# Designing a minibinder for a Parcubacteria mRNA interferase

The target is an mRNA interferase from the Parcubacteria group.

Target sequence: MKKYDIVIANLNPVRGAVKSGIRPCLVVQNNRSNESLMQTVVVIPLTTVSRGTYFAMPITKSKRNGLKESCSLELAQVRAVDRSQIGKTIGNLDESFRTELRQKLVHLFDINDEF

Starting binder: GKKVNVRKVQSKLFKAFNKGNKKRLKKVFRYIAENAPKLSKEQKQFLIAVMLLMFDELSDEELKRFLEVMVEYEKKKDFAQLARDLIKEVEKLS

Structure prediction before any mutation:
Amino acid sequence: MKKYDIVIANLNPVRGAVKSGIRPCLVVQNNRSNESLMQTVVVIPLTTVSRGTYFAMPITKSKRNGLKESCSLELAQVRAVDRSQIGKTIGNLDESFRTELRQKLVHLFDINDEF
Amino acid sequence: GKKVNVRKVQSKLFKAFNKGNKKRLKKVFRYIAENAPKLSKEQKQFLIAVMLLMFDELSDEELKRFLEVMVEYEKKKDFAQLARDLIKEVEKLS
Repeated sequence: MKKYDIVIANLNPVRGAVKSGIRPCLVVQNNRSNESLMQTVVVIPLTTVSRGTYFAMPITKSKRNGLKESCSLELAQVRAVDRSQIGKTIGNLDESFRTELRQKLVHLFDINDEF
Repeated sequence: GKKVNVRKVQSKLFKAFNKGNKKRLKKVFRYIAENAPKLSKEQKQFLIAVMLLMFDELSDEELKRFLEVMVEYEKKKDFAQLARDLIKEVEKLS
């Protein structure tokens, strides 16, 4: 898998929640790390229900991204998962979203820098 | 403090790293190590995500060393020791 791949991942591998935790996710980890022996991958989930915040980016479905319906990329839900939780790659994030994504991730990580 | 505010930890970690402030960065990792028993699985996953995204800015040589620490954590699952090992790697940064 590579940075900006959209993959199917199981975010809740606990009993009873397995099916509800399976969803498209965006890989945001650098390829140097993706190509290492490390089994940990950093992902951001895509959901059909937006939180409506600044950190919820609408992603219109496209041939390139492989989404079956338009989704919300929920930046505040970024997390590290094990590679065994990652399934098929369904597509790749359209280039038109990548600048906004990077800018919002920087902002997300600075949110407690207080004003 | 009794509770760990992981968003505040994340902000301090990101800020110290971006400024190249090794002393502050080591202090944050020490806090993480000391408070590791108080962290939920989800909080640890979040902090690991933050660390890995910070590591994107490291040189190839530095990244290799930091990723080796992460691989050791994956084997032992000792979050406090991960933070302590990262302190050692921060000390080696130029």

All structures and effects of sequence changes described here come from computational prediction rather than measurement.

## 1. L52T

Problem: The binder's Leu52, in helix 3, rests against target Met38, Thr40 and Val42. What does L52T do?

Solution: The modelled interaction gets weaker. Threonine keeps Val42 and meets target Gln29 but leaves Met38 and Thr40. It is probably too short and polar for this largely nonpolar patch.

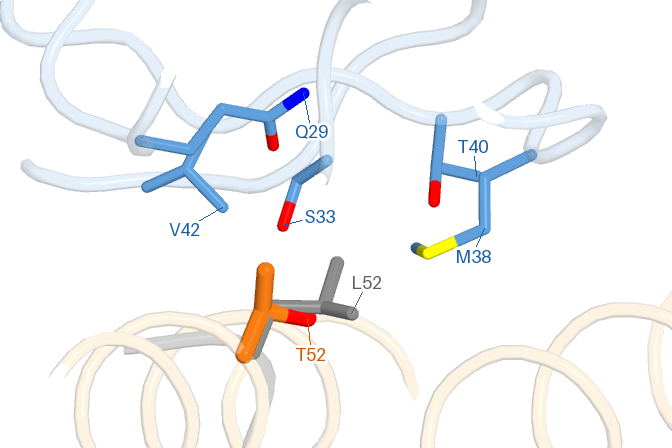
L52T near target Met38, Thr40 and Val42, with the old side chain gray, the new one orange and target residues blue. Here and below, any dashes link polar atoms that lie close in one sampled model; the description keeps to bonds found in a majority of the models.

## 2. R7T, Q10I and L58W

Problem: In binder helix 1, Arg7 and Gln10 hydrogen-bond to the backbone of target Ala76 and Phe109, respectively. The backbone of binder loop residue Leu58 bonds to target Arg32. How does R7T/Q10I/L58W fare?

Solution: It underperforms in silico. Trp58 keeps the backbone bond, while Thr7 and Ile10 still touch the target but lose their hydrogen bonds, a plausible cost.

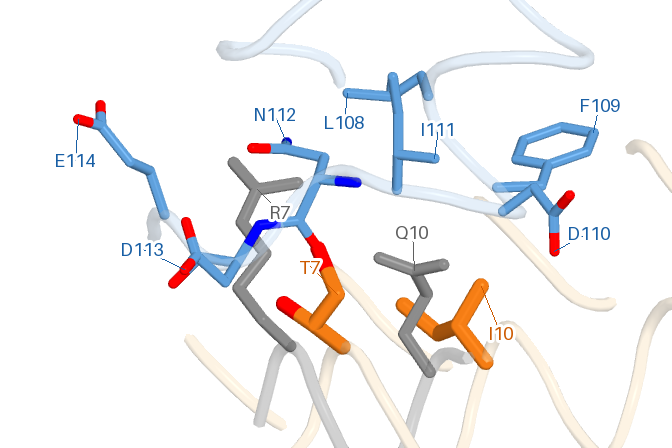
R7T and Q10I beside target Phe109, Ile111, Asn112 and Asp113.

## 3. M70N

Problem: Binder Met70, in helix 4, leans on target Met38. What follows from M70N?

Solution: The predicted effect is strongly negative. Asparagine still touches Met38 and hydrogen-bonds to target Thr40, but the binder shifts and loses contacts elsewhere. The new bond apparently cannot compensate for losing a larger nonpolar side chain.

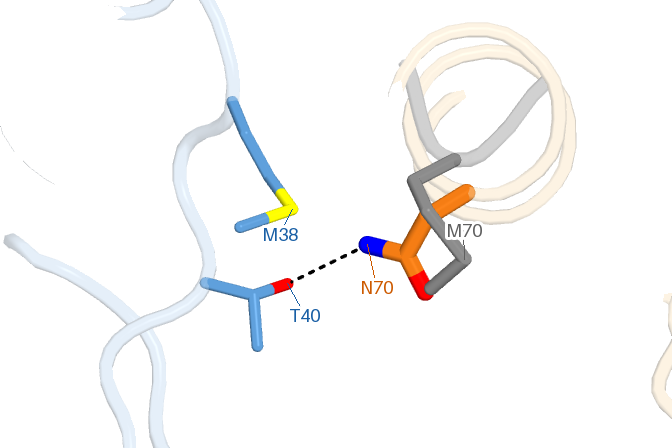
M70N with target Met38 and Thr40.

## 4. K15F, F46M and E74L

Problem: Binder Lys15 (helix 1) forms a salt bridge with target Asp113, and binder Phe46 (helix 3) touches target Val78. The binder's Glu74 (helix 4) hydrogen-bonds to target Gln39 and Thr40. What happens with K15F/F46M/E74L?

Solution: The modelled interaction gets much weaker, and the binder cannot be placed reliably. Neither Phe15 nor Leu74 can make the old polar contacts, though no single replacement can be blamed.

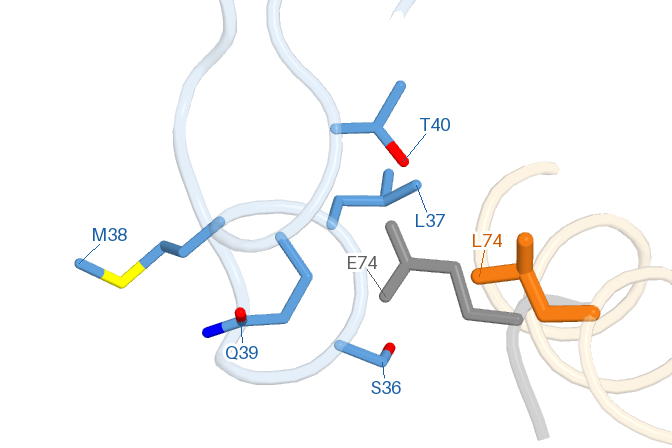
E74L near target Met38, Gln39 and Thr40.

## 5. S11R, K15R and E74R

Problem: Binder Ser11, in helix 1, only grazes target Phe109 and Asp113. What if S11R joins K15R, at the Asp113 salt bridge, and E74R, at the bonds to Gln39 and Thr40?

Solution: This mutant underperforms badly in silico, leaving its position uncertain. Arg74 is a suspect because it swaps a hydrogen-bond acceptor for a donor, but its effect is not isolated.

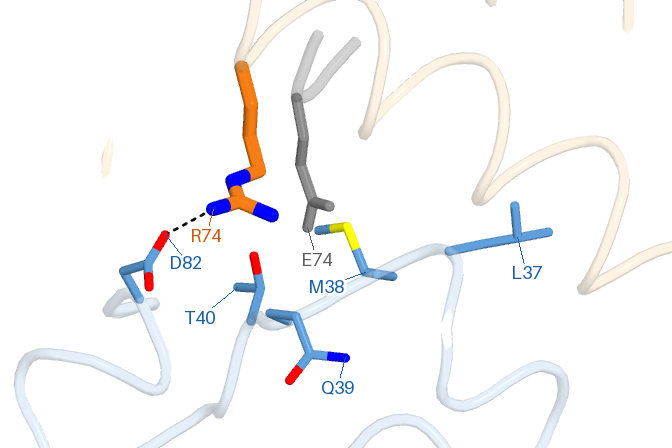
E74R with target Gln39, Thr40 and Asp82.

## 6. D56E

Problem: Binder Asp56, in helix 3, touches target Asn30, and its backbone bonds to target Arg32. Does D56E matter?

Solution: The predicted effect is neutral, so the incumbent stays. The longer glutamate reaches target Gln29 and bonds to the Asn30 backbone. Binder Lys15 meanwhile loses its salt bridge, perhaps offsetting the gain.

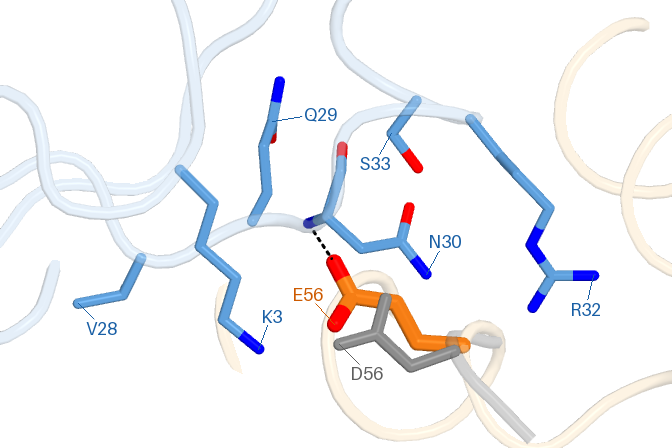
D56E beside target Gln29, Asn30 and Arg32.

## 7. L53K

Problem: Binder Leu53, in helix 3, nestles among target Val28, Val42 and Phe109. What does L53K bring?

Solution: The modelled interaction weakens sharply, and no dependable arrangement emerges. Burying a charge among these hydrophobic residues is the likely penalty.

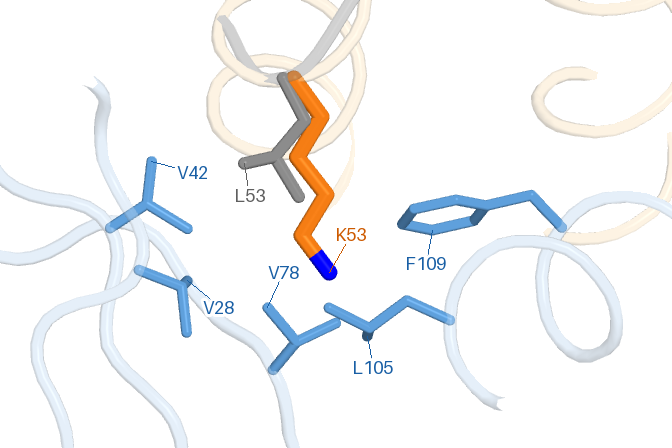
L53K laid onto the earlier design's pose, among target Val28, Val42 and Phe109.

## 8. R7M, Q10Y and E57F

Problem: Binder Arg7 and Gln10 bond to the target backbone, while binder Glu57 (helix 3) just brushes target Arg32. How does R7M/Q10Y/E57F compare?

Solution: The predicted effect is negative. Met7 touches target Phe115, Tyr10 lies against target Phe109, and Phe57 finds no lasting partner. As in mutant 2, the helix 1 hydrogen bonds vanish, which may explain both results.

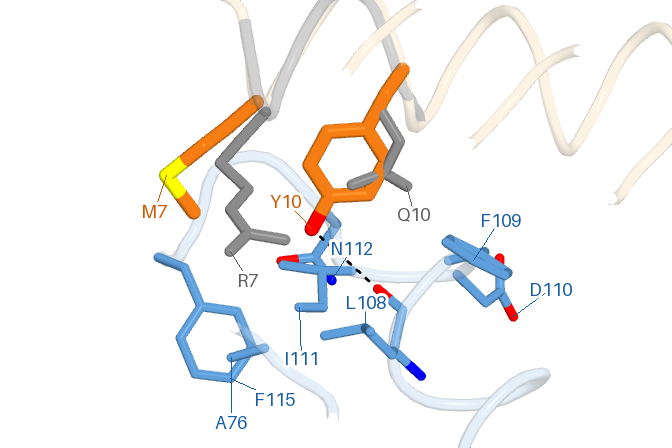
Q10Y and R7M near target Ala76, Phe109 and Phe115.

## 9. K8R, L58F and E74A

Problem: Binder Lys8, in helix 1, hardly reaches target Asn112. What comes of K8R with L58F, at the backbone bond to Arg32, and E74A, opposite Gln39 and Thr40?

Solution: The mutant underperforms severely in silico, with no trustworthy placement. Alanine cannot reproduce Glu74's hydrogen bonds, although the other replacements may contribute.

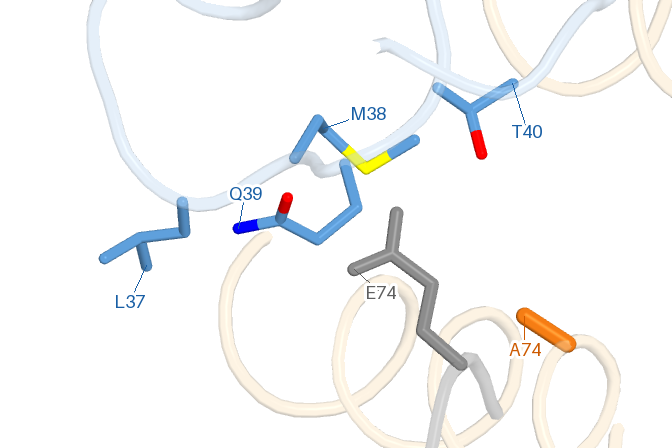
E74A beside target Met38, Gln39 and Thr40.

## 10. V71I

Problem: Binder Val71, in helix 4, sits against target Leu37 and Met38. What does V71I change?

Solution: The modelled interaction gets stronger, and this mutant becomes the incumbent. Isoleucine has the same partners, so its extra carbon probably fills the space against this nonpolar loop more snugly.

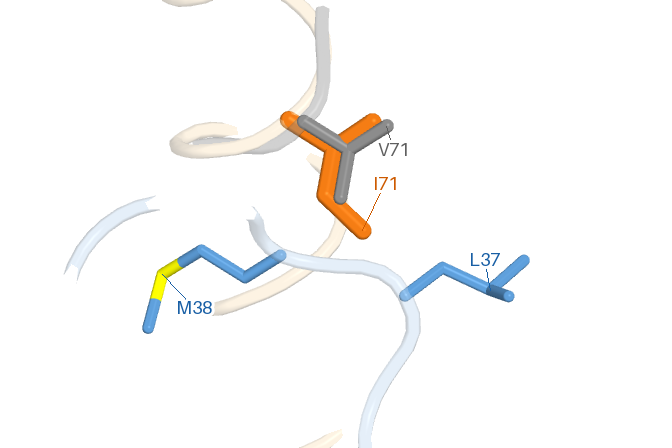
V71I with target Leu37 and Met38.

## 11. L53Y

Problem: Binder Leu53 still contacts target Val28, Val42 and Phe109. How does L53Y perform?

Solution: It underperforms the incumbent in silico. Tyrosine keeps Phe109 and reaches target Leu105 but leaves both valines, suggesting that its ring fits this site less well than leucine.

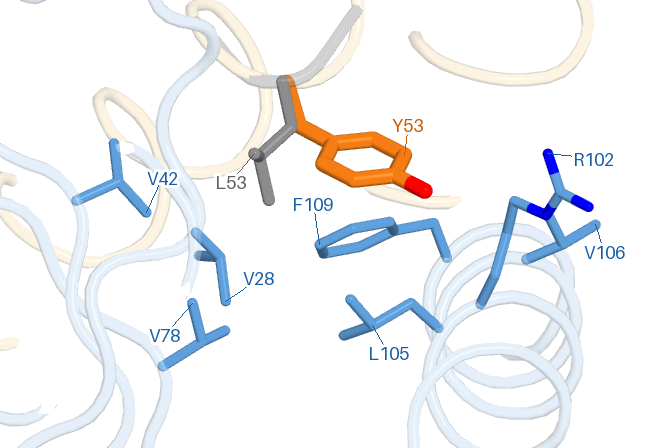
L53Y among target Val28, Val42, Leu105 and Phe109.

## 12. K15R, L63F and M70F

Problem: In the incumbent, Lys15 only skims target Asp110 and Asp113. In binder helix 4, Leu63 touches target Arg32 and Met70 touches target Met38. What does K15R/L63F/M70F do?

Solution: The predicted effect is positive, and all three replacements carry forward. Arg15 forms a salt bridge with Asp110 and bonds to its backbone. Phe63 spreads across target Asn30, Arg32 and Ser33, while Phe70 keeps a nonpolar surface against Met38. Any of these could account for the gain.

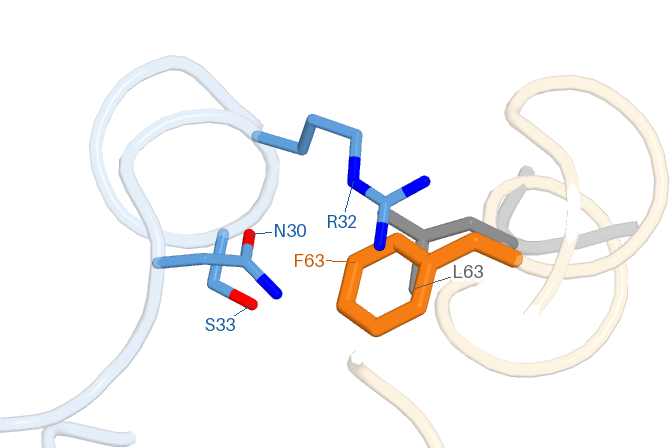
L63F against target Asn30, Arg32 and Ser33.

## 13. K8S, Q45R and E74Q

Problem: Binder Lys8 is marginal to target Asn112, binder Gln45 (helix 3) pairs backbone to backbone with target Ala80, and binder Glu74 bonds to target Gln39 and Thr40. What about K8S/Q45R/E74Q?

Solution: The modelled interaction becomes far weaker. Ser8 stays peripheral, and Arg45 gains a salt bridge with target Asp82. Gln74 keeps the Gln39 bond but loses those to Thr40, a possible cause.

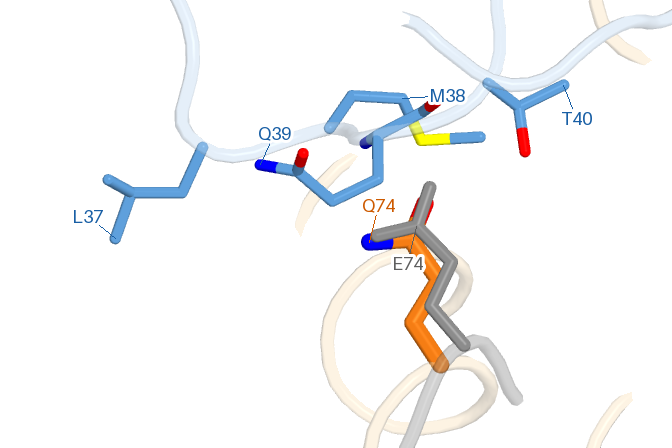
E74Q near target Gln39 and Thr40.

## 14. E74H

Problem: Binder Glu74 touches target Met38 and bonds to the Gln39 backbone and to both the backbone and side chain of Thr40. What does E74H do alone?

Solution: The predicted effect is negative. Histidine touches all these residues but hydrogen-bonds to none. This isolated replacement suggests that the carboxylate matters, consistent with every earlier mutant at this position.

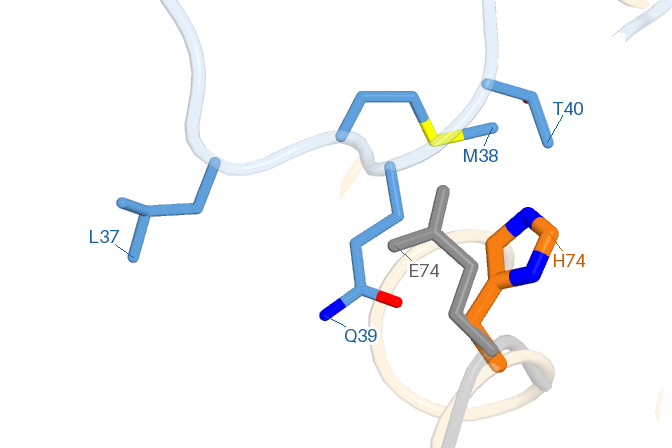
E74H facing target Met38, Gln39 and Thr40.

## 15. R15K, L53Y and D60N

Problem: Binder Arg15 and Asp60 (helix 4) form salt bridges with target Asp110 and Arg32, respectively, while binder Leu53 meets target Val28, Val42 and Phe109. How does R15K/L53Y/D60N fare?

Solution: It underperforms by a wide margin in silico. Lys15 has no consistent contact, Asn60 offers Arg32 only a hydrogen bond, and Tyr53 again leaves the valines. The lost salt bridges probably compound tyrosine's cost.

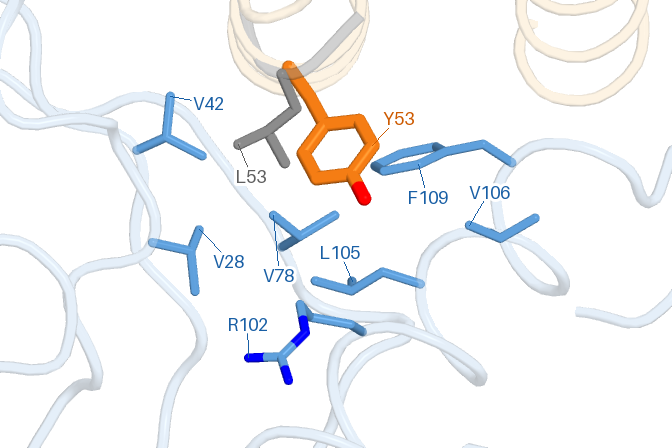
L53Y with target Val28, Val42, Leu105 and Phe109.

## 16. D56E

Problem: Binder Asp56 now hydrogen-bonds to target Asn30, with its backbone still bonded to target Arg32. What does D56E do in this incumbent?

Solution: The mutant outperforms the incumbent in silico and replaces it. Glutamate again reaches target Gln29 and the Asn30 backbone. This time no contact is lost elsewhere, which may explain the difference from mutant 6.

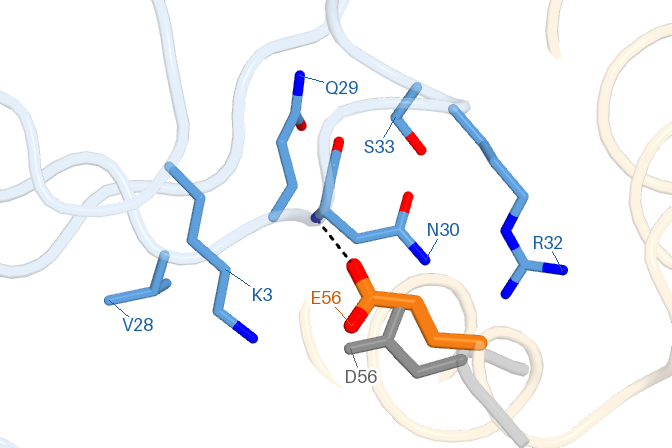
D56E near target Gln29, Asn30 and Arg32.

## What the target wants

The best design carries K15R, D56E, L63F, M70F and V71I, and its modelled interaction is far stronger than that of the starting binder.

Final binder: GKKVNVRKVQSKLFRAFNKGNKKRLKKVFRYIAENAPKLSKEQKQFLIAVMLLMFEELSDEEFKRFLEVFIEYEKKKDFAQLARDLIKEVEKLS

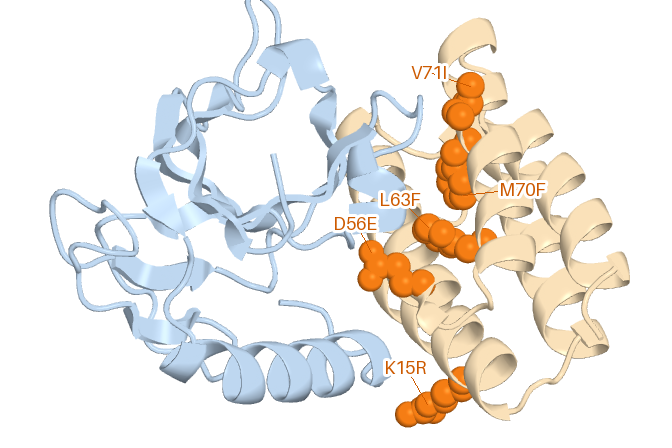
The final complex, with the target pale blue, the binder pale orange and side chains that differ from the start as orange spheres.

The predictions favor a hydrophobic center. Binder Leu52 and Leu53 cover target Val28, Met38, Val42 and Phe109, and binder Ile71 fits against target Leu37 and Met38. Binder Phe63 and Phe70 suit the final design, though neither is tested alone and Phe70 is not among its final contacts.

Around that center, the predictions favor precise polar partners. Binder Glu74 serves target Gln39 and Thr40, and binder Glu56 reaches the target's Asn30 backbone. With evidence only from combined replacements, they also favor binder Arg15 opposite target Asp110, binder Asp60 opposite target Arg32, and the backbone-bonding side chains of binder Arg7 and Gln10.

They disfavor small polar residues at binder positions 52 and 70, lysine or tyrosine at 53, and giving up glutamate at 74.